# Pairing a minibinder with the edge of a flavodoxin domain

An exposed strand edge poses a mixed chemical problem. Its backbone offers hydrogen bonds in a fixed geometry, while the surrounding side chains present both greasy and charged surfaces. Here the edge belongs to a flavodoxin domain-containing protein from Actinomycetes, and a 67-residue minibinder meets it with its third strand and a helix. All structures and binding outcomes below are computed predictions, with no assay behind them.

Target sequence: MNSTIVTTSRSPHGNTRKIADVIATELGAQIHAPGPEAATAVAAADLVGFGSGIYWMNFRRSLREFVASLPAGEGKDAFFFATSGFPQPPVLARYMDGMQQALEAKGFRVVGGFHCRGLDTMGPFGLIGGVNKSSPTASDLESAKAFAQHLAS

Starting binder: MELIEIFFDDGSRAEIYVDSRGRVAFFYSRNLSRARRRAVARNAMGDPYAVAAAIPWARDRRRLVPR

This is the structural model for those sequences.
């Protein structure tokens, strides 16, 4: 199975990239930032993952625009993943539903999705509920690994 | 962690894993229709325990699973 993960090349604290790295290791996937190289990799893949941190109430704009620009997905299996600083269920449901709908509208078959809390910091001051908290935790990374193992099974 | 298994009348399924720290993972069987995948996604992140009740012809089963 040829697998590819597209994730934003930018994360203020690297949280989404750490989650993507764990998933990629389990799937044997390459990781790309949105762009022409990623589009080529998506076209060649059997399974494609799409992930970013949640900023300003949504997935990163560069990821959303990349998905909208893709050619028809032709029924390829897809998954998505998100990291966020705030557990706000109604808003979180909107993000996840929106990404799933965007992928399905392009003709991908969404097979699953994953969310965890990423950073507890936002902006230049990093103040959300506690200073110096590590994110993602070892437990978050284990959950991402289990998610990827389930996808591969 | 808790697993919520969603069963539909046509044999299709969805699985939702949820824990107290806000981690959620969900998966769809290959025969789950687009409309039912959407319905699961819309409800899972809001109230994963109410998903089956919100969808016609769905029932659930819940169990604790290792991390």
């Amino acid at each position: 199975m040829n697998s590819t993960i597209v994730t934003t090349s930018r994360s203020p604290h690297g949280n989404t990239r750490k989650i993507a790295d764990v998933i990629a290791t389990e799937l044997g996937a390459q990781i790309h930032a949105p762009g022409p190289e990623a589009a080529t990799a998506v076209a060649a893949a059997d399974l494609v993952g799409f992930g970013s941190g949640i900023y300003w109430m949504n997935f990163r704009r560069s990821l959303r625009e990349f998905v909208a620009s893709l050619p028809a997905g032709e029924g390829k299996d897809a998954f998505f993943f998100a990291t966020s600083g705030f557990p706000q269920p109604p808003v979180l449901a909107r993000y996840m539903d929106g990404m799933q709908q965007a992928l399905e509208a392009k003709g991908f078959r969404v097979v699953g999705g994953f969310h965890c809390r990423g950073l507890d910091t936002m902006g230049p001051f990093g103040l959300i509920g506690g200073v110096n908290k590590s994110s993602p935790t070892a437990s978050d990374l284990e959950s991402a690994k289990a998610f990827a193992q389930h996808l591969a099974s | 962690m808790e697993l919520i298994e969603i069963f539909f009348d046509d044999g299709s399924r969805a699985e939702i894993y949820v824990d107290s720290r806000g981690r959620v993972a969900f998966f769809y069987s290959r025969n789950l229709s687009r409309a039912r995948r959407r319905a699961v996604a819309r409800n899972a992140m809001g109230d994963p325990y109410a998903v089956a009740a919100a969808i016609p012809w769905a029932r659930d089963r819940r169990r604790l699973v290792p991390r």

Each round modifies the baseline, meaning the best design so far. Residues numbered up to 67 below are the binder's, and all higher numbers are the target's.

## The pairing strand and nearby loops

Round 1 puts methionine in place of Phe26, and computed binding holds level. The ring's packing against target Phe80, Gly112 and Gly113 disappears, but the backbone hydrogen bond to Gly113 survives, which may explain the tolerance. Phe26 stays.

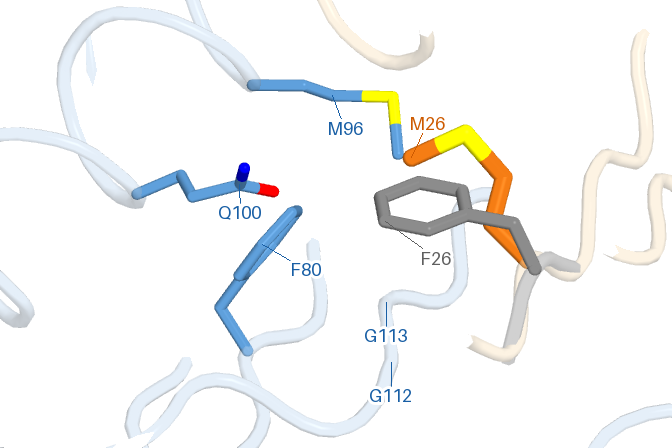
Methionine in place of Phe26 near target Phe80 and Gly113, with the old side chain gray, the new one orange and target residues blue. The close-ups each come from a single predicted structure, whose polar contacts are dashed; the discussion ignores those that don't recur across predictions.

Round 2, asparagine in place of Arg23, is computed to be favorable. Arginine forms a salt bridge with target Asp140 and a hydrogen bond with Ser139. Asparagine instead hydrogen-bonds to Asp140 and the Arg117 backbone, and lies against Phe114 as well as Cys116. The shorter amide seems to allow a closer fit, since binder Asp19 and Arg21 also gain hydrogen bonds. This becomes the baseline.

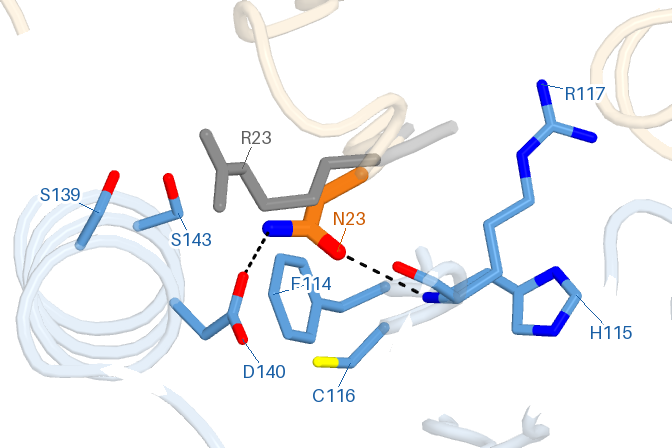
Asparagine in place of Arg23, beside target Phe114, Cys116, Arg117 and Asp140.

Round 3 combines phenylalanine in place of Ser29, glutamine in place of Arg30 and proline in place of Arg67. Computed binding goes down. The binder shifts, and Phe29 gains contacts with target Val110 and Val111. However, the Arg30 salt bridge to Asp77 and the Arg67 hydrogen bonds around Ser143 vanish. Those losses may outweigh the gains, though no single replacement can be blamed. None is kept.

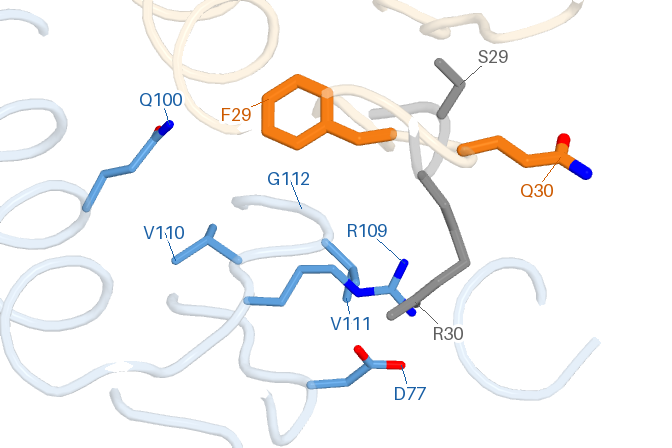
Phenylalanine in place of Ser29 and glutamine in place of Arg30, near target Asp77, Arg109 and Val111.

Round 4 tries tyrosine in place of Phe26, phenylalanine in place of Tyr28 and valine in place of Gly46, and ties by the score. Both rings retain their backbone pairing, while position 26 loses target Met96 and position 28 loses Gln100. Val46 only grazes Ala93. The baseline stands.

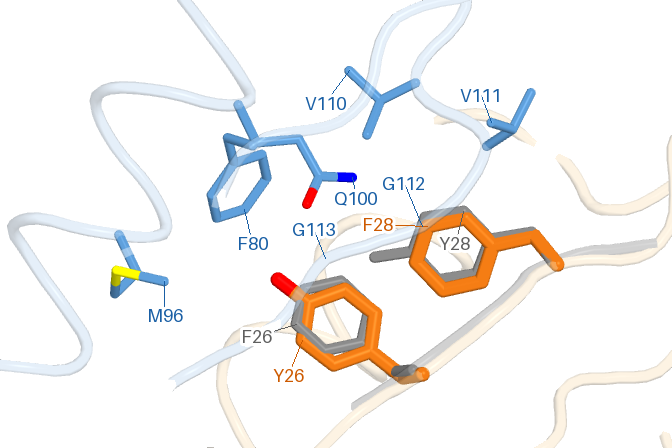
Tyrosine in place of Phe26 and phenylalanine in place of Tyr28, with target Phe80, Met96 and Gln100.

Round 5 isolates phenylalanine in place of Tyr28, which is computed to be neutral. Hydrogen bonds to target Gln100 from the hydroxyl and from the binder's Arg37 backbone are lost, but the ring still rests on Val110 and Val111. The hydroxyl looks dispensable, although the baseline is unchanged.

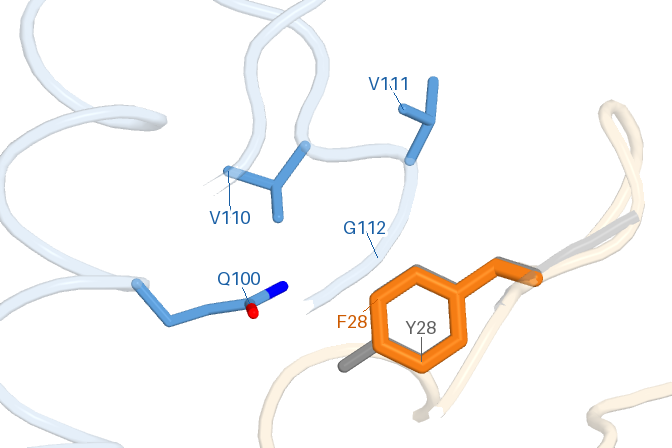
Phenylalanine in place of Tyr28, beside target Gln100, Val110 and Val111.

With leucine in place of Arg21 in round 6, computed binding scarcely moves. A salt bridge to target Asp140 and a hydrogen bond to Thr137 give way to packing against Ser139 and Asp140. Charge pairs near the surface compete with water, so this one may contribute little overall. Arg21 stays.

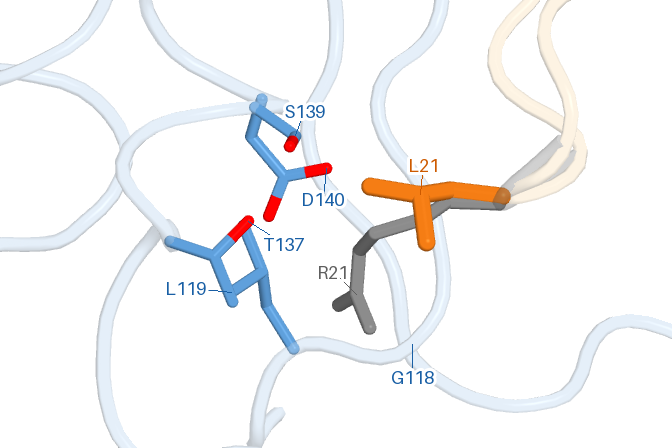
Leucine in place of Arg21, near target Thr137, Ser139 and Asp140.

Round 7 brings asparagine in place of Asp19, aspartate in place of Val24 and glycine in place of Asn31. The result is far inferior by the score. Position 24 loses its backbone hydrogen bond to target His115 and sets a carboxylate near Asp140, while binder Arg21 loses its contacts. Asn19 adds hydrogen bonds to Ser139, and Gly31 gives up only a faint touch on Arg109. Broken pairing and charge repulsion are plausible causes, but the replacements are not separated. All are dropped.

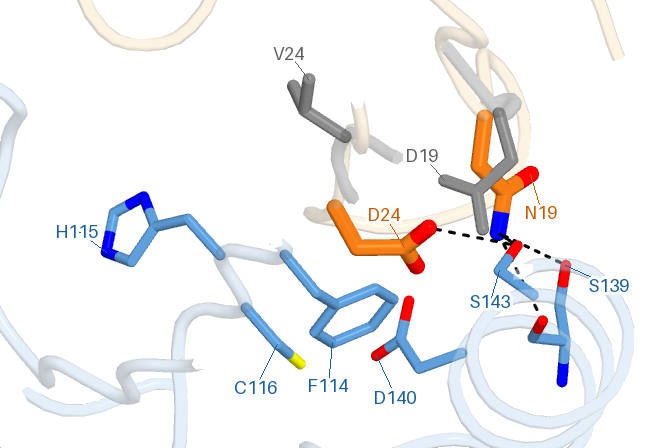
Aspartate in place of Val24 and asparagine in place of Asp19 near target His115 and Asp140, with the old binder overlaid on the new pose.

## The helix, the tail and the sheet

Round 8 pairs glutamine in place of Tyr28 with proline in place of Arg42, and computed binding goes down sharply. Gln28 keeps the backbone bond to target Val111 but loses Gln100, and Pro42 cannot form the salt bridge to Asp97. Binder Phe26 and Met45 also lose some packing. Proline lacks the amide hydrogen a helix uses, so distortion could add to the cost of removing the ring. Neither is kept.

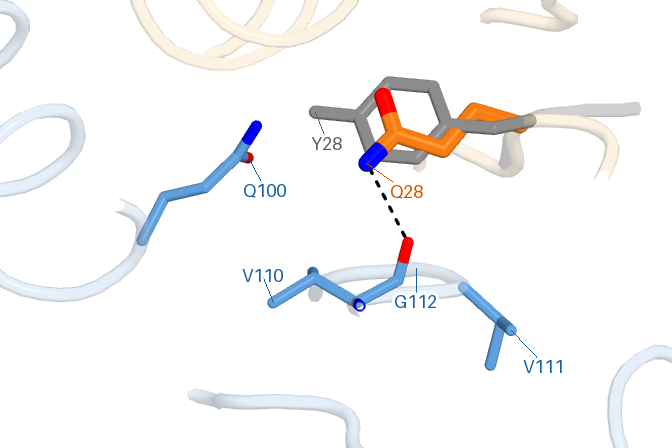
Glutamine in place of Tyr28, with target Gln100, Val110 and Val111.

Round 9 uses isoleucine in place of Gly46, glycine in place of Trp57 and glutamine in place of Arg67. Computed binding goes up. Ile46 rests against target Ala93, whereas glycine only brushes Pro90. Gln67 preserves most of arginine's contacts with Ser139, Glu142 and Ser143, and position 57 has no lasting contact in either form. The added nonpolar packing is a possible explanation, but credit belongs to the set, and all three enter the baseline.

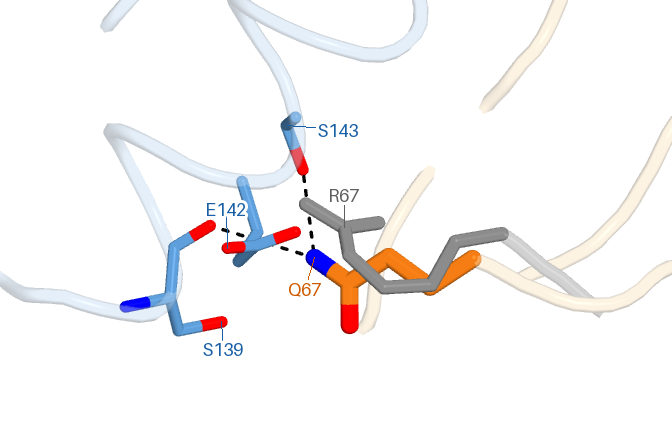
Glutamine in place of Arg67, beside target Ser139, Glu142 and Ser143.

In round 10, arginine in place of Met1, isoleucine in place of Glu15 and lysine in place of Arg34 are together computed to be neutral. Position 1 still only skims target Ala146. The Glu15 hydrogen bond and Tyr17 packing at His150 are lost, as is the Arg34 salt bridge to Glu104, suggesting that these contacts are secondary. The baseline stands.

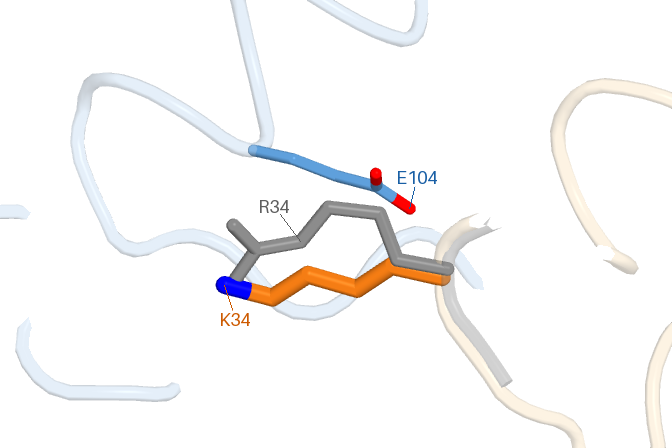
Lysine in place of Arg34, next to target Glu104.

Asparagine in place of Arg34 leaves computed binding about the same in round 11. It still touches target Glu104, without a salt bridge. Binder Arg37 and Arg38 also lose salt bridges but find other contacts, which may compensate. Arg34 is retained.

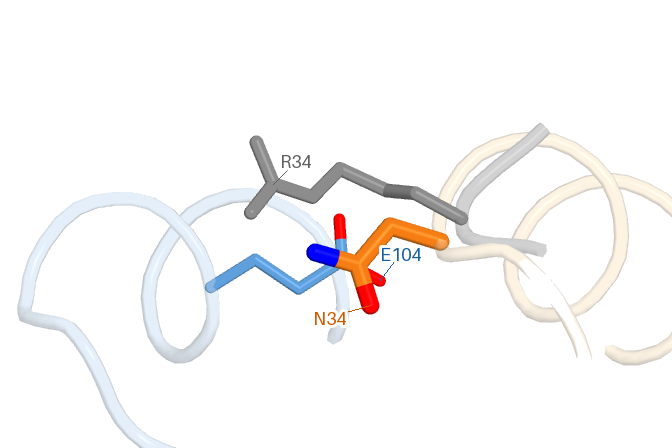
Asparagine in place of Arg34, next to target Glu104.

Round 12, histidine in place of Tyr17 with methionine in place of Tyr28, is computed to be unfavorable. His17 touches target His150 without tyrosine's hydrogen bond. Met28 keeps the backbone pairing but loses Gln100 and the packing against Val111. A flexible chain may cover this patch less well than a ring, though either replacement could be responsible. Both are discarded.

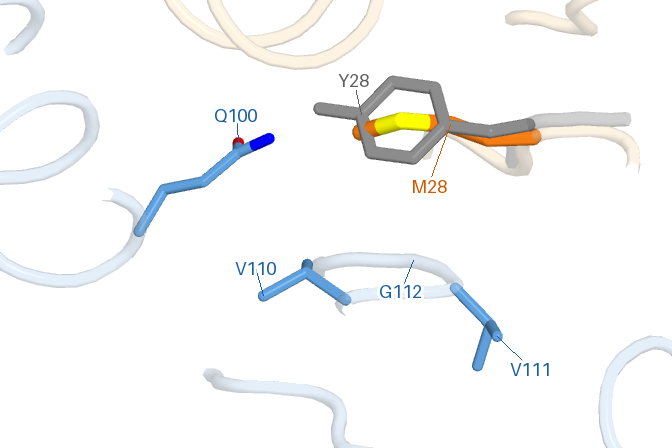
Methionine in place of Tyr28, near target Gln100, Val110 and Val111.

Round 13 puts methionine in place of Phe27 and comes out even by the score. Contact with target Leu151 is lost, while Phe147 and His150 remain covered. A flexible nonpolar chain apparently suffices here, but Phe27 stays.

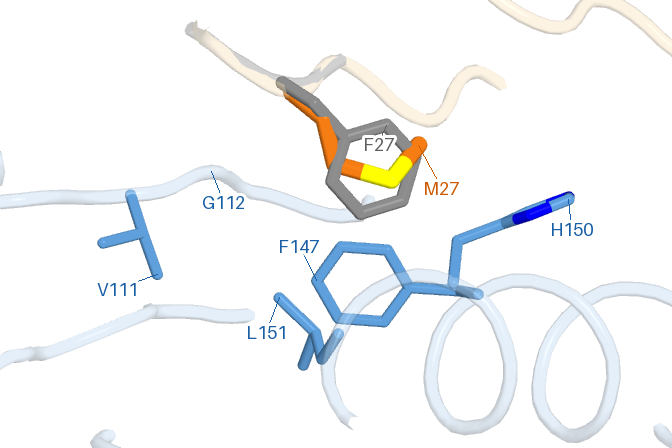
Methionine in place of Phe27, beside target Phe147, His150 and Leu151.

## Around target Gln100 and Glu104

Round 14 combines phenylalanine in place of Tyr28 with leucine in place of Ala41, and the pair is superior by the score. Alanine hardly reaches target Gln100, whereas leucine packs against both it and Met96. Phe28 keeps tyrosine's packing without the hydroxyl's hydrogen bond. Since phenylalanine alone is neutral in round 5, on an earlier baseline, the gain probably comes from leucine filling spare room. Both carry forward.

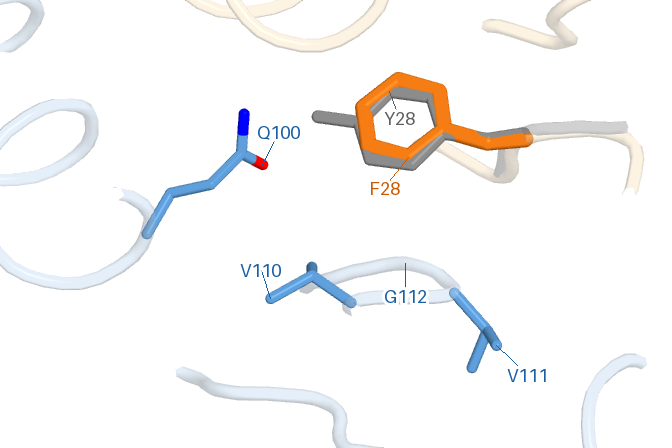
Phenylalanine in place of Tyr28, with target Gln100, Val110, Val111 and Gly112.

Tyrosine in place of Arg34, in round 15, is computed to make little difference. The ring still lies against target Glu104, and binder Arg38 takes over the hydrogen bond to Gln101. Some neighboring contacts with Gln100 and Asp97 lapse without evident cost. The baseline keeps arginine.

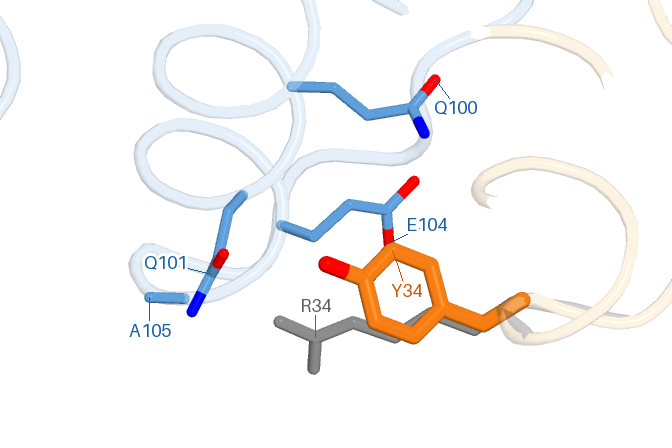
Tyrosine in place of Arg34, near target Gln101 and Glu104.

Round 16 introduces glutamate in place of Ser20 and tyrosine in place of Phe28, and computed binding stays level. Position 20 has no stable target contact before or after. Tyr28 restores the hydrogen bond to Gln100 with no apparent benefit, which supports crediting Leu41 in round 14. Neither replacement is adopted.

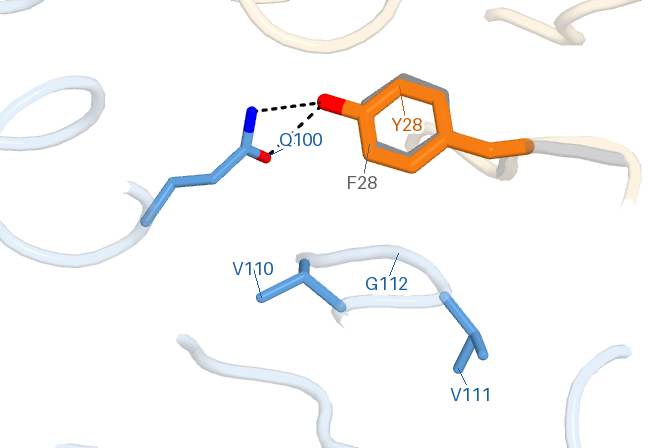
Tyrosine in place of Phe28, beside target Gln100, Val110 and Val111.

Round 17 takes glutamine in place of Val24, asparagine in place of Arg37 and tyrosine in place of Arg42. The combination is inferior by the score. Gln24 preserves the backbone bond to target His115, Asn37 exchanges the Glu104 salt bridge for a hydrogen bond to the Val110 backbone, and Tyr42 spreads from Asp97 onto Ala93 and Arg94. Binder Phe26 loses some packing, and Glu15 loses its bond to His150. These mixed changes point to no single cause, and the baseline stands.

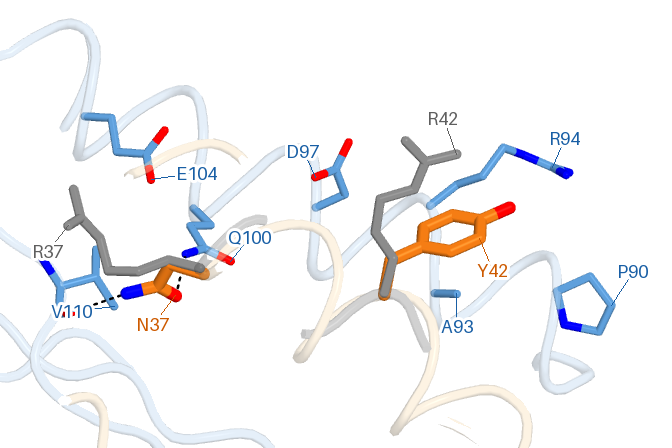
Asparagine in place of Arg37 and tyrosine in place of Arg42, near target Asp97, Gln100 and Glu104.

## The whole interface

The best design overall comes from round 14, with predicted binding far better than the start's. It differs by Asn23, Phe28, Leu41, Ile46, Gly57 and Gln67.

Final binder: MELIEIFFDDGSRAEIYVDSRGNVAFFFSRNLSRARRRAVLRNAMIDPYAVAAAIPGARDRRRLVPQ

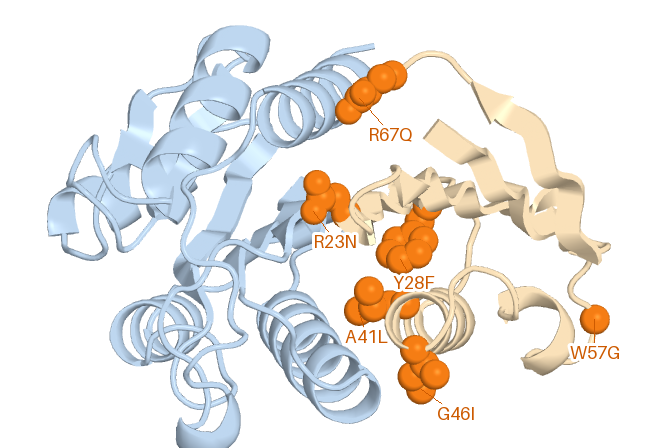
The final complex, with the target pale blue, the binder pale orange and side chains that differ from the start as orange spheres.

The predictions favor a strand whose positions 24, 26 and 28 pair with the backbones of target His115, Gly113 and Val111. Position 28 does equally well with phenylalanine or tyrosine, while 26 and 27 each tolerate methionine. At 23, a compact amide is preferred to arginine.

On the helix, the favored design sets nonpolar side chains at 41, 45 and 46 against target Leu92, Ala93 and Met96, with the clearest support for leucine at 41. It also keeps Arg30 by Asp77, Arg37 by Glu104 and a hydrogen-bonding residue at 67. Positions 21 and 34 can give up their charge.

Features to avoid, each seen only alongside other replacements, are an acid at 24 near target Asp140, proline at 42 or 67, and a nonaromatic side chain at 28.